The target is Hypoxic response protein 1, from Archaea.

Target sequence: MQSVKISEVMTKKVLTVDPATSLGETARKMYENRIGCLVVVEENRCVGIITERDFVRLFYQRIDPDSRVGEYMTKPAVTVSEDASVNEARNIMETHSIRHLPVVDRRGSLVGVVSIRDIFERVITLI

Starting minibinder sequence: MKLTKEERDEIMKKAGKGDFFAMIELHDELDDLLDEFANDPKKLKKILKIMKQIDKVKDNPTEKKIKKLEKLLKEFAKDLD

This is the structural model for those sequences.
Amino acid sequence: MQSVKISEVMTKKVLTVDPATSLGETARKMYENRIGCLVVVEENRCVGIITERDFVRLFYQRIDPDSRVGEYMTKPAVTVSEDASVNEARNIMETHSIRHLPVVDRRGSLVGVVSIRDIFERVITLI
Amino acid sequence: MKLTKEERDEIMKKAGKGDFFAMIELHDELDDLLDEFANDPKKLKKILKIMKQIDKVKDNPTEKKIKKLEKLLKEFAKDLD
Repeated sequence: MQSVKISEVMTKKVLTVDPATSLGETARKMYENRIGCLVVVEENRCVGIITERDFVRLFYQRIDPDSRVGEYMTKPAVTVSEDASVNEARNIMETHSIRHLPVVDRRGSLVGVVSIRDIFERVITLI
Repeated sequence: MKLTKEERDEIMKKAGKGDFFAMIELHDELDDLLDEFANDPKKLKKILKIMKQIDKVKDNPTEKKIKKLEKLLKEFAKDLD
């Protein structure tokens, strides 16, 4: 487990939105693509993340779906290198109390997203 | 991490009856439990099986799939006690 790199477990097809995208359109994109997490990108930089759990909260709070995702996303975006180990990613997730991490390459470009579930799905295959 | 035992039990009960929002909330709790039980392969396998069943219900809910989820959640709740 500790030697497994994030690049081996991450989801590589990352769908994104920009911060001005409405919450309603963001939710539609998550639903239509069957994803629980969307990375928010501005000028090729990861600036935040939003999840299905965030939308449960926003729904209960009666937040207007025409509001901009940039106002409600989790920020600042905490990321992890694709060359990092799964234990490094777990530590970052624990330290920041988050369950999803955008994954970046050496240039800072978004190359994937990883969740705690992705990590442990790989772990189970090794035992 | 933020949920009490009582809150978790209630979310599991609602998810086992097909409550879509409860399944989303439960997924976050299960994520926390994966990390907590990182060194317990039996519990990891049960948690991942529940997560896969949640995905199946979310994708195409049927009574059979929801009943299977309910059974898995009841068995897992016993393991936590």

The structures and binding effects described here, however plausible, are computed predictions and have not been measured.

The first candidate makes three substitutions in the binder: D31->Y in helix 2, and M51->W and K52->Y in helix 3. In the starting design, D31 rests against target R99 and I116, M51 lies on R117, and K52 grazes R117 and E121. The candidate is predicted to bind far worse. Y31 and W51 keep the same partners and Y52 gains a hydrogen bond to target E121, but binder D28 and L34 stop packing against R99 and R117, respectively. The bulky rings may push their neighbours off the target.

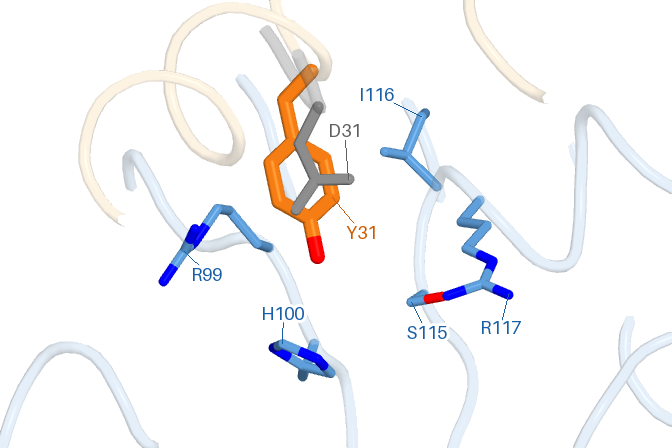
Binder D31->Y near target R99, I116 and R117, with the old side chain in gray, the new one in orange and target residues in blue. Only one of the repeated predictions is pictured each time, with dashes for its possible hydrogen bonds; some don't hold up in repeat predictions, and the text doesn't count them.

The starting design, still the current lead, next receives F21->K, L34->A and M51->F. In helix 2, F21 covers target V56 and F59 while L34 sits among I116, R117 and F120; M51 also meets R117. Predicted binding is much worse, and the binder cannot be placed reliably. Removing hydrophobic bulk from helix 2 is a plausible cause, though no single substitution can be blamed.

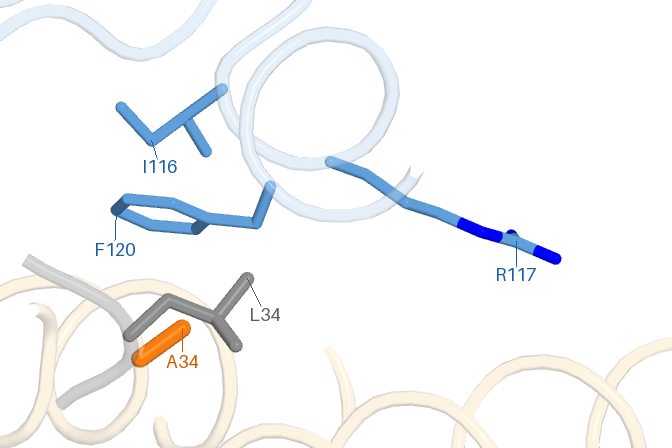
Binder L34->A beside target I116, R117 and F120.

Another candidate combines D28->Q, A38->L and L48->K. D28 in helix 2 forms a salt bridge with target R53 and a backbone hydrogen bond with R99, the loop residue A38 touches F120, and L48 in helix 3 lies against E121 and I124. This design is also expected to bind far worse. No dependable bound structure emerges, so the cost of losing the salt bridge or putting a charge beside I124 remains conjecture.

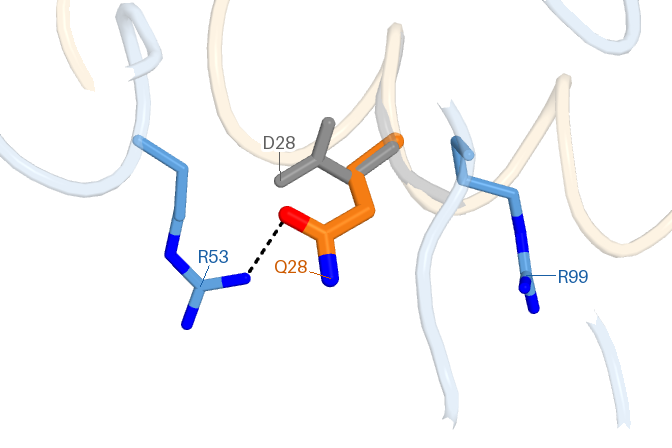
Binder D28->Q with target R53 and R99.

F21->L, D32->Y and L48->W alter the phenylalanine on target V56 and F59, a helix 2 aspartate paired with R99, and the leucine on E121 and I124. The prediction is for much worse binding. L21 holds no stable contact, and Y32 trades the salt bridge for a hydrogen bond to the backbone of target S97. W48 additionally reaches R117, binder D28 pairs with R99, and binder K45 shifts from I124 to I127. These gains apparently fail to offset the losses.

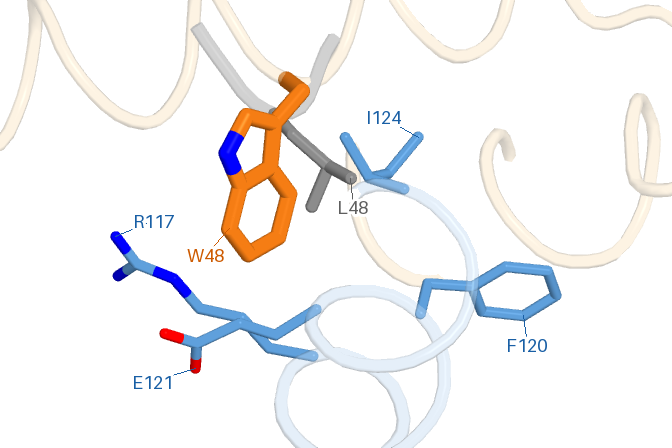
Binder L48->W among target R117, F120, E121 and I124.

The pair F21->N and L34->Y replaces the side chain on target V56 and F59 and the one on I116, R117 and F120. Modelled binding is far worse, with no trustworthy placement of the binder. Asparagine is probably a poor match for a hydrophobic patch, and tyrosine may be too large for the space that leucine fills.

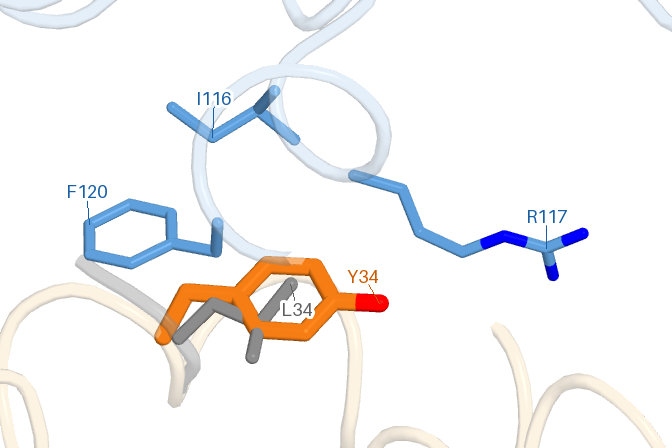
Binder L34->Y next to target I116, R117 and F120.

D28->Q returns, now with P41->K and L48->N. The original residues contact target R53 and R99 (D28), I127 (P41, early in helix 3), and E121 and I124 (L48). The candidate is predicted to bind much worse, and its position on the target is unresolved. Polar groups facing the two isoleucines could be responsible, as could the missing charge opposite R53.

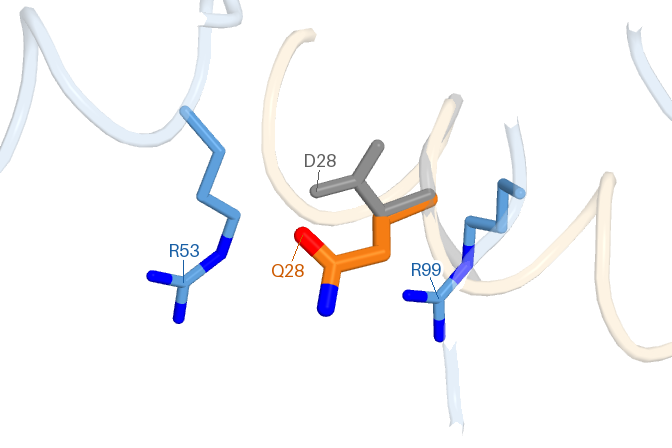
Binder D28->Q in the vicinity of target R53 and R99.

The next candidate carries F21->I and K45->R, where F21 contacts target V56 and F59, and K45 in helix 3 leans on I124. It is predicted to bind better and becomes the current lead. I21 retains V56 but not F59, while R45 stays on I124 and adds a hydrogen bond to the backbone of target I127. The reach of arginine's guanidinium group may explain the gain, with isoleucine preserving enough hydrophobic contact, but the two effects are not separated.

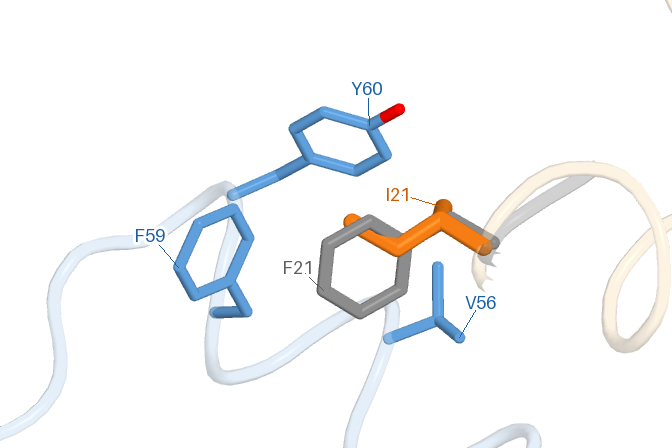
Binder F21->I facing target V56, F59 and Y60.

Onto this design come D28->W, D35->V and K52->D. Beforehand, D28 pairs with target R53, D35 in helix 2 pairs with R90 but lies near the like-charged E94, and K52 only brushes R117 and E121. Computed binding is better, and all three substitutions are carried forward. W28 lies against R53 and R99, V35 packs against E94 and I116, and D52 forms a salt bridge with R117 despite the nearby E121. Binder I21 loses its contact with V56. Relief of repulsion at E94, a broad ring against the arginines and the new charge pair could each contribute.

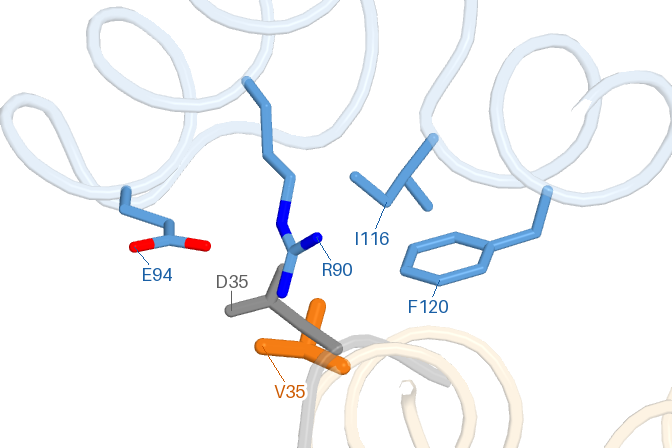
Binder D35->V amid target R90, E94, I116 and F120.

V35->I, L48->V and D55->E each change a side chain by one carbon. In the current lead, V35 touches target E94 and I116, L48 touches E121 and I124, and D55 in helix 3 forms a salt bridge with R117. The result is far worse predicted binding. I35 and V48 keep their partners and binder L34 gains contact with I116, but E55 no longer engages the target. The lost salt bridge may matter, as may a looser fit from the shorter valine.

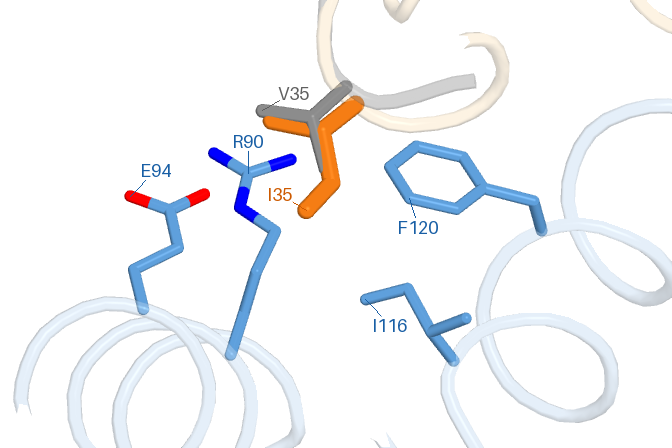
Binder V35->I with target R90, E94, I116 and F120.

The reversion W28->D is tested with D32->N and M51->R. W28 rests on target R53 and R99, D32 pairs with R99, and M51 lies along R117. This combination is expected to bind far worse. D28 forms salt bridges with both R53 and R99, N32 keeps only a hydrogen bond to R99, and R51 brings a positive charge against R117. That repulsion is a likely penalty, although removing the tryptophan or the charge at position 32 may add to it.

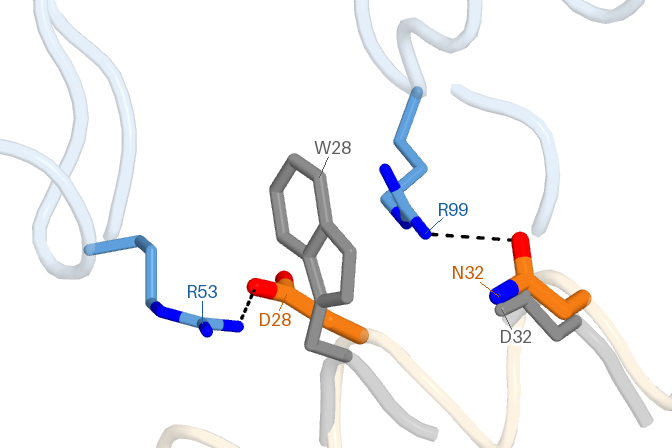
Binder W28->D and D32->N opposite target R53 and R99.

I24->F, L44->P and R45->L affect both contacting helices. I24 in helix 2 meets target E52, R53 and V56; in helix 3, L44 meets F120 and I124, and R45 also touches I124. Binding is predicted to be much worse, and no reliable complex is obtained. Proline lacks the amide hydrogen needed for helical hydrogen bonding and may distort helix 3, but the other substitutions could also be at fault.

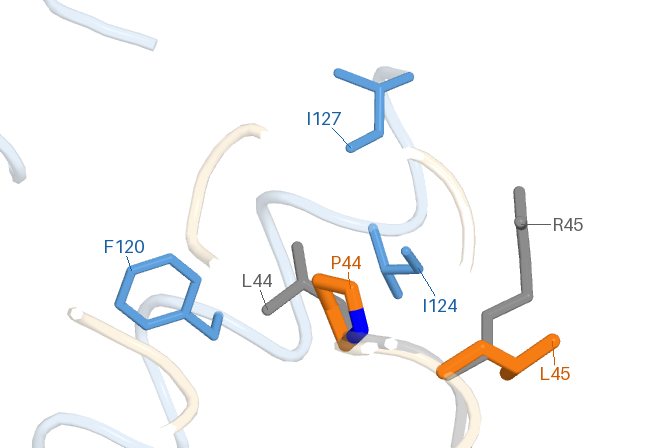
Binder L44->P and R45->L, overlaid on the current lead's pose, near target F120, I124 and I127.

I11->L in helix 1 is combined with H27->Q and L33->M in helix 2. I11 and L33 make no consistent contact with the target, and H27 only skims its R117. The candidate is predicted to bind better and takes over as the current lead. Q27 touches R117 just as lightly, and L11 and M33 remain out of steady contact. The contacts do not explain the gain; an effect on the binder's own packing is one possibility.

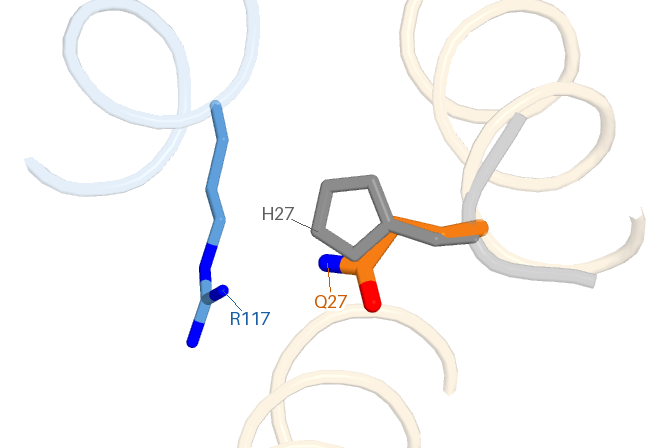
Binder H27->Q close to target R117.

E25->Q and R45->Y follow. E25 in helix 2 makes glancing contact with target R53 and V56, while R45 lies on I124 and donates a hydrogen bond to the I127 backbone. Modelled binding turns out far worse. Q25 has no lasting contact and Y45 scarcely reaches I124, which suggests that arginine's packing and hydrogen bond help secure this end of the interface.

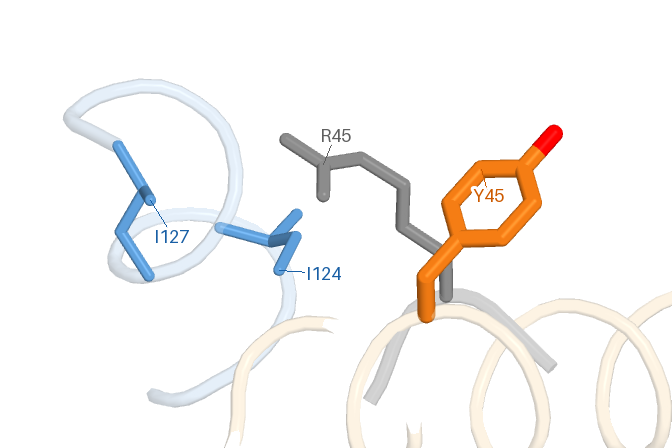
Binder R45->Y alongside target I124 and I127.

In the candidate with E25->S, L34->Q and D55->H, the replaced residues are the glutamate at the fringe of target R53 and V56, the leucine against R117 and F120, and the aspartate paired with R117. Much worse binding is predicted, without a credible bound arrangement. The loss of a hydrophobic side chain and a negative charge around R117 offers a tentative explanation.

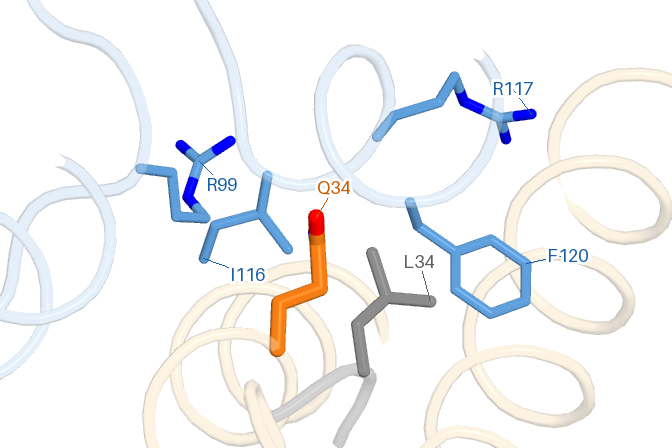
Binder L34->Q near target R99, I116, R117 and F120.

R45->K restores the starting lysine and is accompanied by D55->A. R45 contacts target I124 and the I127 backbone, and D55 pairs with R117. This design is computed to bind worse. K45 only grazes I124, A55 makes no stable contact, and binder D52 also loses its salt bridge to R117 and its proximity to E121. Helix 3 thus appears to be held less firmly along much of its length.

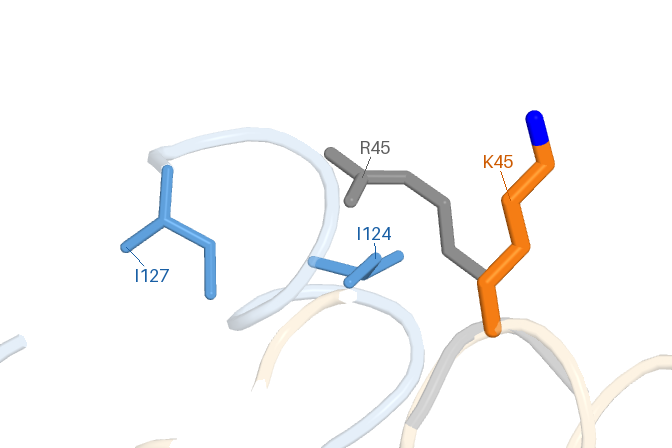
Binder R45->K beside target I124 and I127.

D31->E, L48->V and D59->H are introduced together. D31 sits against target R99 and I116, L48 against E121 and I124, and D59 in helix 3 forms a salt bridge with R34. Predicted binding is worse. E31 adds a salt bridge to R99 and V48 keeps its partners. H59 packs against target R34 and target Y31 and hydrogen-bonds to the latter's backbone, but the charge pair is gone, and binder V35 loses contact with E94. These losses, or the smaller side chain at position 48, may outweigh the new bonds.

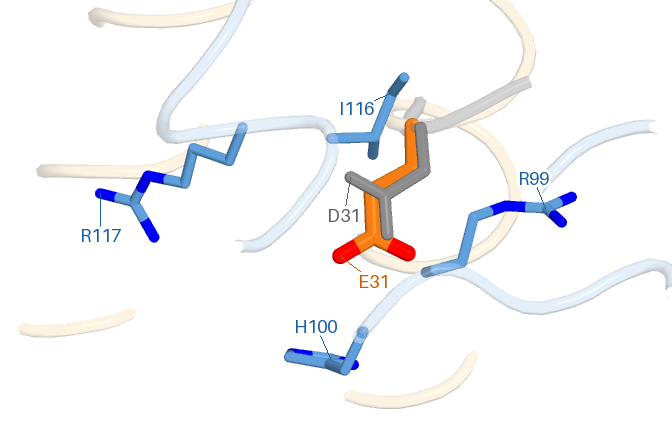
Binder D31->E with target R99, H100, I116 and R117.

P41->D is tried with L48->V and D55->E. P41 touches target I127, L48 spans E121 and I124, and D55 pairs with R117. The candidate is expected to bind far worse. D41 still meets I127 and E55 keeps the salt bridge this time, but V48 no longer reaches I124, and binder V35 again loses E94. Every candidate containing V48 fares poorly, which hints that leucine's length matters, although that substitution is never tested alone.

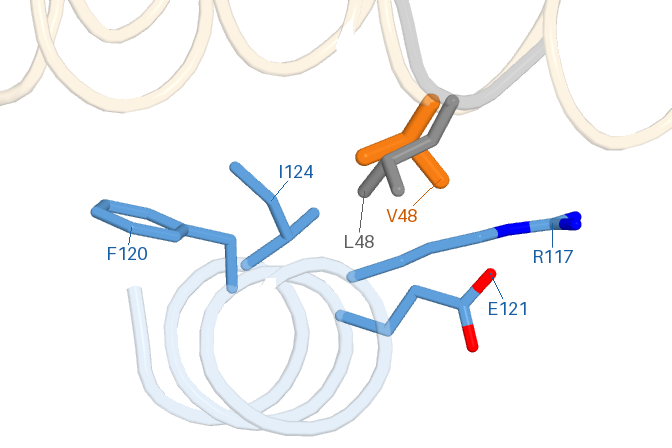
Binder L48->V among target R117, F120, E121 and I124.

The best design overall is the lead established by I11->L, H27->Q and L33->M, which also inherits F21->I, K45->R, D28->W, D35->V and K52->D. It is predicted to bind far better than the starting design, and its interface is modelled with confidence.

Final sequence: MKLTKEERDELMKKAGKGDFIAMIELQWELDDMLVEFANDPKKLRKILKIMDQIDKVKDNPTEKKIKKLEKLLKEFAKDLD

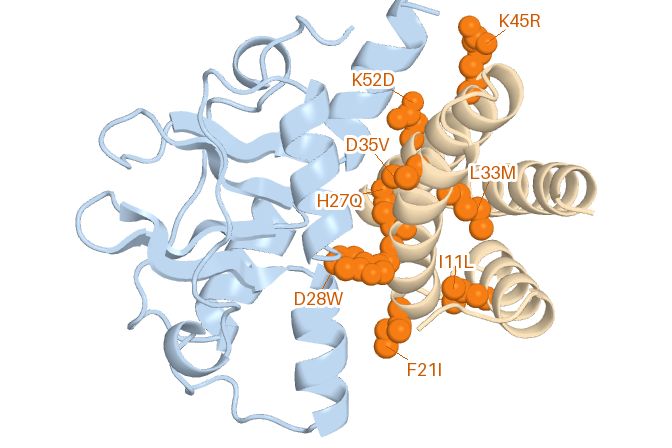
The whole final complex, with the target in pale blue, the binder in pale orange and side chains that differ from the start as orange spheres.

Against this target, the predictions favor a binder whose helices 2 and 3 cover exposed hydrophobic residues and offer acidic partners to the surrounding arginines. Because substitutions are always made in groups, preferences at single positions are inferences. Medium-sized nonpolar side chains at binder L34, V35, L44, L48 and M51, supported by A38 and P41, follow the target surface from I116 to I127. Binder I21 and I24 cover the patch around target V56, with I21 touching both V56 and F59 in the final model, and a tryptophan at position 28 suits target R53 and R99.

Among polar contacts, the predictions favor aspartates at binder positions 31 and 32 beside target R99, at 52 and 55 opposite R117, and at 59 opposite R34. Binder K58 pairs with target E52, and arginine at position 45 can reach the I127 backbone. They disfavor combinations that put polar residues at binder positions 21, 34 or 48, shrink or enlarge L34 or L48, introduce proline at 44, replace R45 or D55, or place an aromatic ring or positive charge at position 51 against target R117.